The binder covers a largely helical surface of an HTH psq-type domain-containing protein from Bifidobacterium, where a stretch of nonpolar side chains is bordered by charged and polar ones.

Target sequence: MTIDKKVDCIKLAKAVVRQTRNDVLISKTQMTDIAVRCNRNRTTVSRALDTEDMTLSMWFASVSESEIDPLQLINEKIQEQSALADA

The starting design is an 89-residue minibinder: NKKYTPKEIFDKNPAAEDRGEALFERFFIMLKALQEGDYSALSDSEIELVEEAAKLPGTEGIAFLISEFSKDMDRLLAEANAEINAAEQ

Binder helix 2 lies across target L56, W59, F60, P70, L71 and I74. Helix 1 meets the target's charged R37, E65 and E67, while helix 4 reaches its V7, L71, N75 and I78. The structures and all effects on binding are a prediction model's estimates, presumably sensible ones, and none has been measured. Each candidate is compared with the baseline, the best design up to that point.

## Candidate 1: D11Q

Binder D11, in helix 1, forms a salt bridge with target R37. Substituting glutamine is predicted to weaken binding greatly, and the starting design remains the baseline. The variant cannot be placed reliably on the target. Glutamine can form hydrogen bonds but has no charge, so the loss of the ion pair is a likely cause.

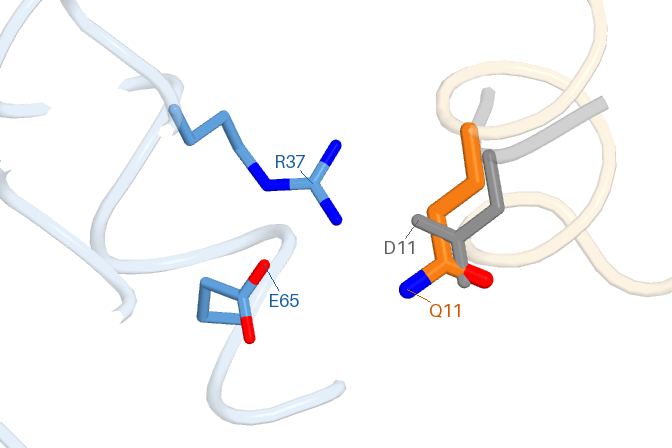
D11Q near target R37 and E65, with the old side chain in gray, the new one in orange and target residues in blue. These views use one predicted model apiece and draw its polar contacts as dashes; only those that persist from model to model count as bonds in the text.

## Candidate 2: Q35K

Lysine replaces binder Q35, a helix 2 residue that rests against target C9 and hydrogen-bonds to its backbone. The candidate ranks far lower and is set aside. Its position on the target is uncertain. The glutamine amide can both donate and accept hydrogen bonds, whereas the longer, charged lysine can only donate, which may suit this backbone site poorly.

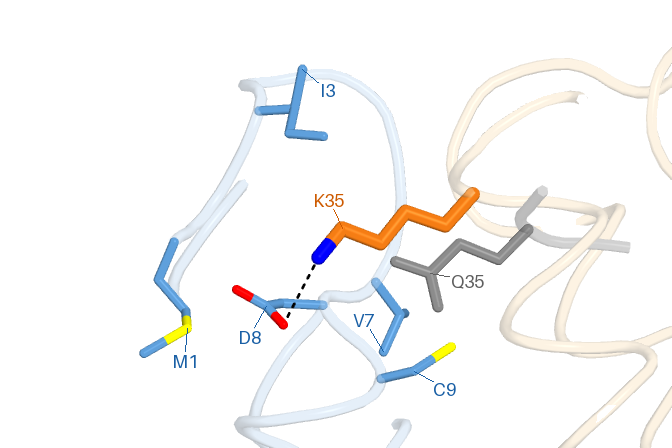
Q35K with target M1, I3, V7, D8 and C9.

## Candidate 3: G58S and T59Q

Binder G58, in a loop, grazes target D4, and its helix 4 neighbor T59 lightly touches target D4, V7, I78 and S82. Changing them to serine and glutamine is expected to hurt, so neither change is kept. S58 lies against target K5 and hydrogen-bonds to its backbone, while Q59 contacts target S82. These added contacts do not explain the decline. The loop may need glycine's flexibility, but the two effects cannot be separated.

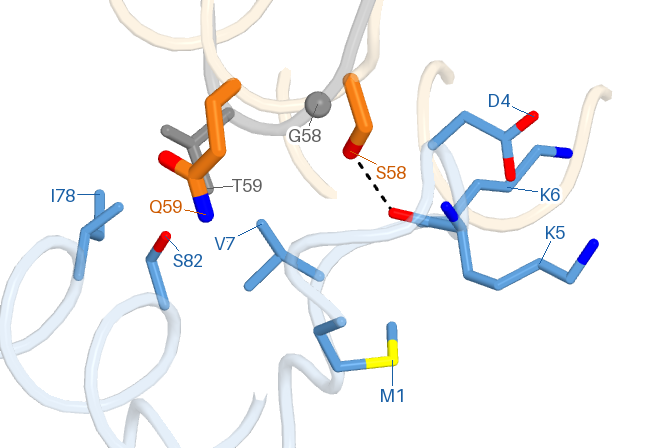
G58S and T59Q among target residues including D4, K5, V7, I78 and S82.

## Candidate 4: E36F

In helix 2, binder E36 has only a glancing contact with target I3. Phenylalanine here is predicted to strengthen binding, and E36F enters the baseline. The new ring makes no consistent contact with the target, so direct packing does not account for the gain. Removing a negative charge or altering the binder's own packing might contribute.

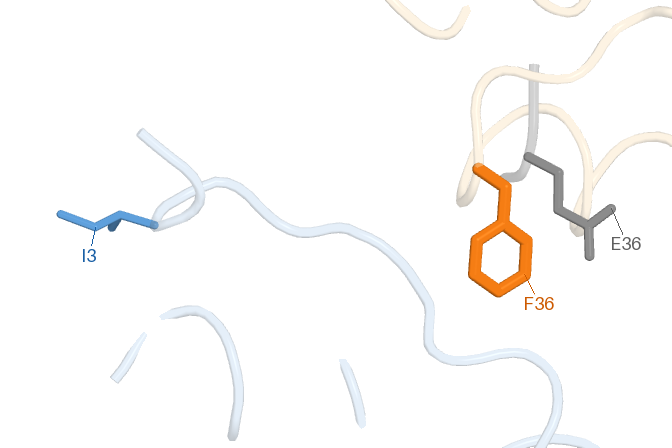
E36F beside target I3.

## Candidate 5: F28R

Binder F28, in helix 2, sits against target L56, W59 and I74. With arginine in its place, the candidate ranks about level with the baseline, which keeps F28. The binder adopts a different pose, in which R28 forms a salt bridge with target D69 and leans on target L71. These interactions may offset the lost aromatic packing, but they do not show that the original nonpolar site accepts a charge.

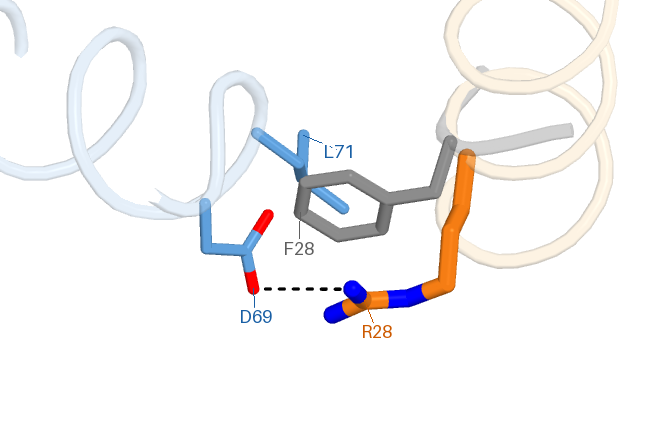
F28R with target D69 and L71, the old binder superimposed on the new pose.

## Candidate 6: A63Q

Binder A63, in helix 4, has no persistent contact with the target. Substituting glutamine is predicted to be helpful, and A63Q joins E36F in the baseline. The longer side chain just reaches target N75 and Q79. An amide is a plausible match for these polar residues, though such light contact offers only a tentative explanation.

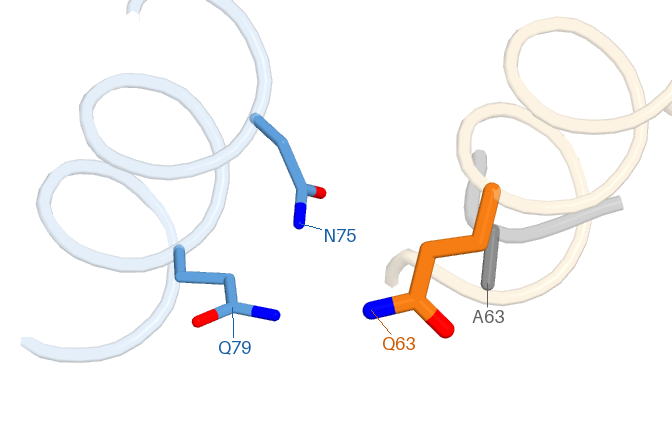
A63Q with target N75 and Q79.

## Candidate 7: E21M and L23K

Both substitutions fall in binder helix 2, where E21 lies against target L56, S57 and F60, and L23 has no regular target partner. Together they are predicted to weaken binding and are not retained. M21 touches the same residues as the glutamate, and K23 still does not engage the target, but binder F27 loses its contact with target I74. The helix may sit a little differently, and this candidate alone cannot assign the cost to either substitution.

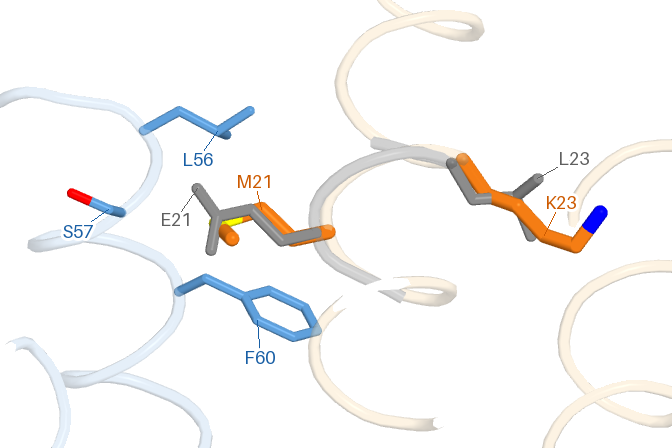
E21M and L23K, shown with target L56, S57 and F60.

## Candidate 8: K7Q

Binder K7, in helix 1, contacts target E65 and E67 while lying close to the like charge of target R37. Replacing it with glutamine is expected to hurt severely, so lysine stays. No dependable pose emerges for the variant. Attraction to the glutamates probably matters more than any repulsion from the arginine, and a neutral side chain gives up that attraction.

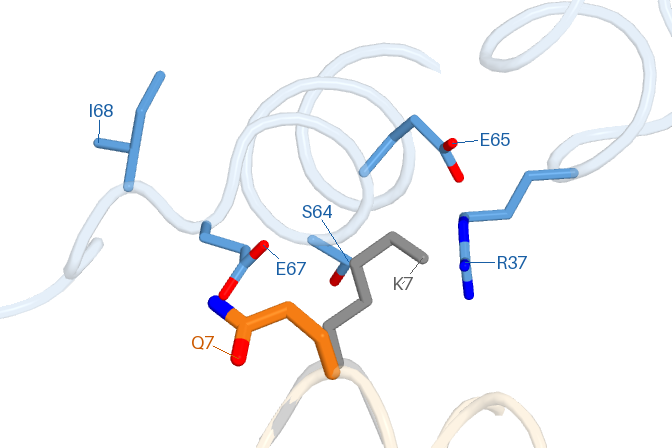
K7Q overlaid on the earlier design's pose, with target R37, S64, E65, E67 and I68.

## Candidate 9: F27Y

This substitution adds a hydroxyl to binder F27, a helix 2 residue that presses against target I74. The candidate ranks far below the baseline and is dropped. Its binding arrangement is unresolved, so the cause is uncertain. The hydroxyl may crowd its neighbors or be buried without a hydrogen-bond partner, either of which could make a small chemical change costly.

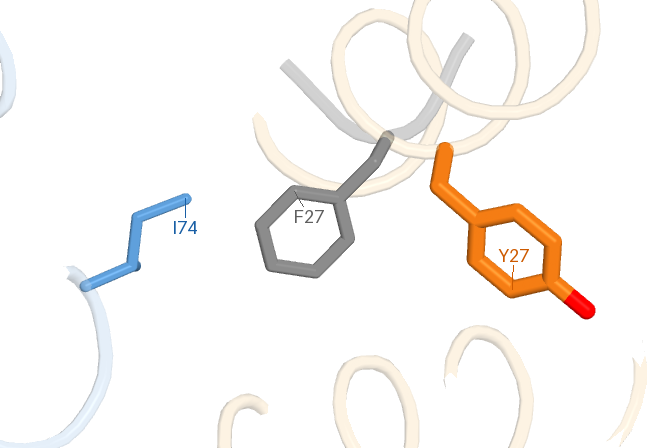
F27Y next to target I74.

## Candidate 10: I62M

Binder I62, in helix 4, contacts target V7 and I78. Methionine is predicted to be harmless but to offer no clear gain, leaving the baseline unchanged. M62 keeps the same partners, which suggests that a flexible nonpolar chain serves this site about as well as a branched one.

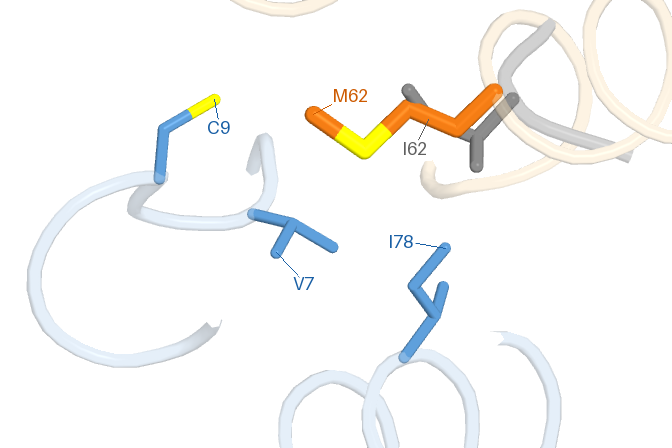
I62M with target V7, C9 and I78.

## Candidate 11: E25I

Isoleucine takes the place of binder E25, which rests on target L56 from helix 2. The substitution is predicted to be very harmful and is not kept. I25 still touches target L56, but binder E21, a helical turn away, no longer does. Branching close to the backbone may disturb their shared packing, so a nonpolar target residue does not necessarily call for a more hydrophobic partner.

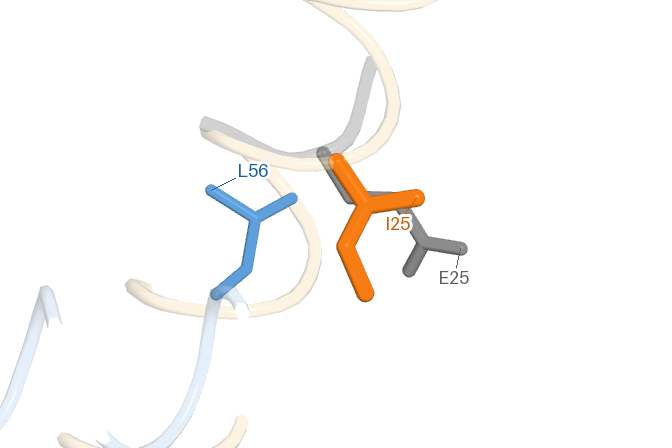
E25I beside target L56.

## Candidate 12: K7N

Asparagine replaces binder K7, the helix 1 lysine that touches target E65 and E67 near target R37. This candidate ranks much lower, and the baseline stands. The variant has no well-defined placement on the target. Both neutral amides tried here fare alike, consistent with a need for lysine's positive charge, its reach, or both.

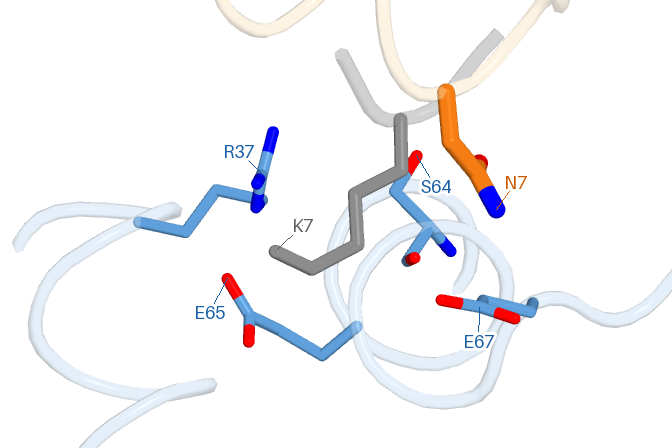
K7N with target R37, S64, E65 and E67.

## Candidate 13: E21M and D44E

Methionine again replaces binder E21, which contacts target L56, S57 and F60. It is paired with glutamate at binder D44, a helix 3 position with no sustained target contact. The combination is expected to hurt and is discarded. M21 keeps the same partners, and E44 gains none. Since both candidates containing E21M rank lower, methionine is the likely cause, although it is never tested alone and the contacts do not reveal why.

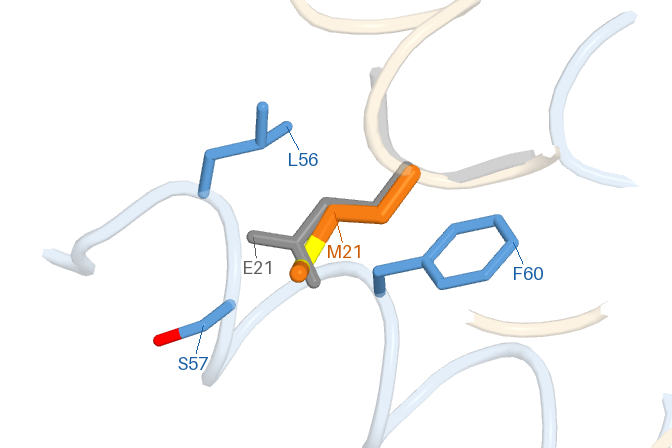
E21M with target L56, S57 and F60.

## Candidate 14: E17I

Binder E17, in helix 2, lies against target R37 and F60 and forms a salt bridge with the arginine. Isoleucine here is predicted to weaken binding sharply, so glutamate is retained. I17 touches both target residues, and binder F10 gains a contact with target S64, but the salt bridge is gone. Together with D11Q, this suggests that target R37 needs acidic partners and that packing cannot replace them.

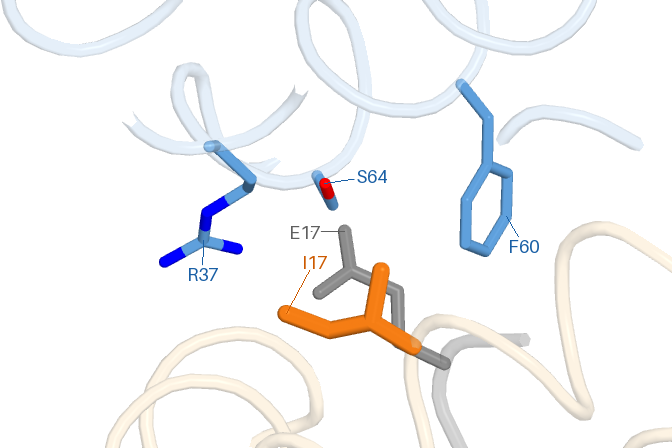
E17I with target R37, F60 and S64.

## Candidate 15: E21Y

Tyrosine is substituted for binder E21, where helix 2 meets target L56, S57 and F60. The result ranks far lower and is not carried forward. Y21 keeps those partners, but binder F24 and F27 both lose contact with target I74. The bulky ring may shift the helix away from that part of the nonpolar surface. The methionine candidates also rank lower, so glutamate's charge or smaller size may matter here.

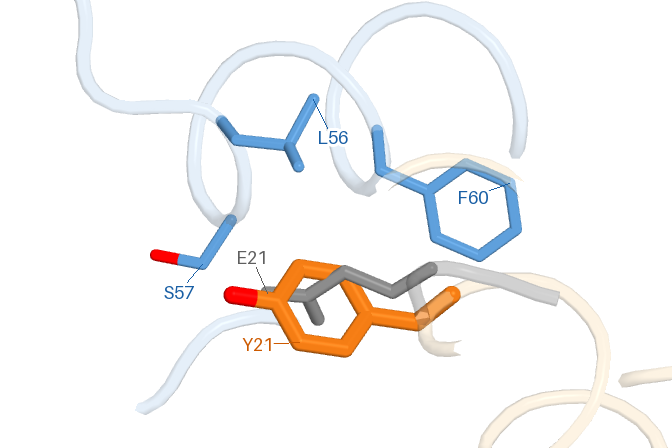
E21Y with target L56, S57 and F60.

## Candidate 16: F28I

Isoleucine replaces binder F28, the helix 2 ring that contacts target L56, W59 and I74. The change is predicted to be strongly harmful, and phenylalanine stays. I28 makes no lasting target contact and binder F27 separates from target I74, although binder F24 picks up target L56. Isoleucine is probably too short to fill the site, and unlike arginine it cannot compensate with a salt bridge in another pose.

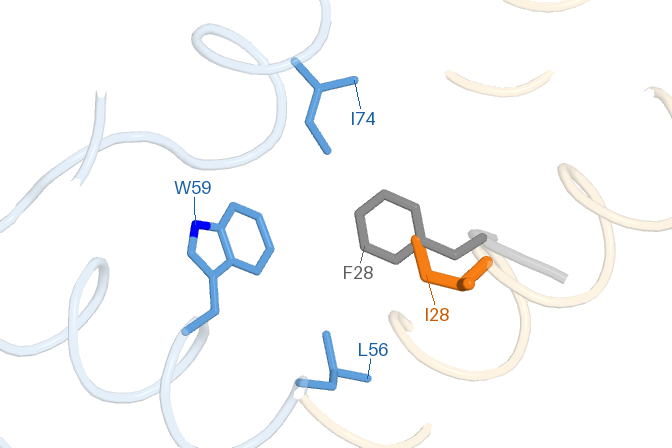
F28I with target L56, W59 and I74.

## Candidate 17: I62A and I66L

Both substitutions lie in binder helix 4, where I62 contacts target V7 and I78 and I66 contacts target N75. The pair is predicted to strengthen binding and enters the baseline. A62 keeps its partners despite being smaller, and L66 reaches target I74 as well as N75. Binder T59 also settles against target V7 and S82. Less bulk at position 62 and a different shape at 66 may let the helix sit closer, but neither substitution can be credited alone.

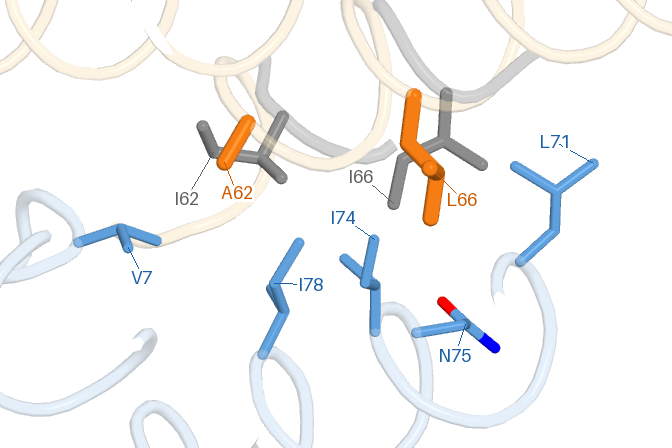
I62A and I66L with target V7, L71, I74, N75 and I78.

## The highest-ranked design

Candidate 17 ranks highest overall and far above the start, carrying E36F, I62A, A63Q and I66L.

Its sequence: NKKYTPKEIFDKNPAAEDRGEALFERFFIMLKALQFGDYSALSDSEIELVEEAAKLPGTEGAQFLLSEFSKDMDRLLAEANAEINAAEQ

The interface is modelled with confidence and preserves nearly all the starting contacts of helices 1 and 2. Beyond the helix 4 contacts already described, binder M73 rests on target L71, and binder loop residue L56 makes a backbone hydrogen bond to target K6.

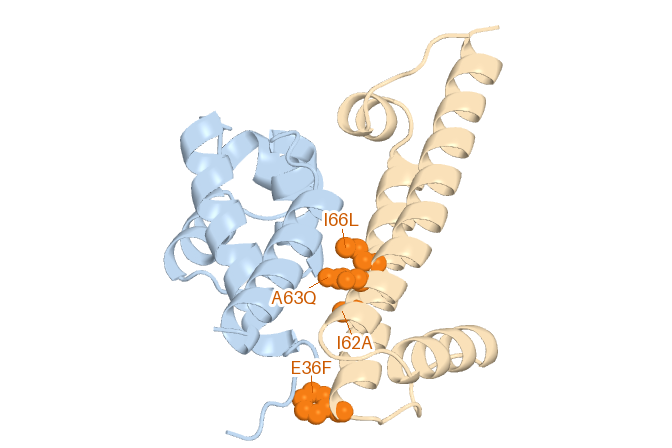
The whole final complex, with the target in pale blue, the binder in pale orange and side chains that differ from the start as orange spheres.

## What this target wants from a binder

The predictions favor an aromatic center, with binder F10, F24, F27 and F28 covering the target's nonpolar surface around L56, W59, F60, L71 and I74. Phenylalanine ranks well above tyrosine at 27 and isoleucine at 28, while arginine at 28 draws level in a different pose. The case for F10 and F24 rests on contacts alone.

Around this center, the predictions favor acidic side chains at binder 11 and 17 for target R37, lysine at 7 for target E65 and E67, and glutamine at 35 for the backbone of target C9. On helix 4, they favor nonpolar residues at 62 and 66, best as alanine and leucine together, with glutamine at 63. Phenylalanine at 36 is also preferred, without a clear structural reason.

The changes to avoid, by these predictions, are neutralizing binder positions 7, 11 or 17, putting lysine at 35, and exchanging the glutamates at 21 and 25 for bulky or branched hydrophobic residues, which can keep their own contacts while loosening those of their neighbors.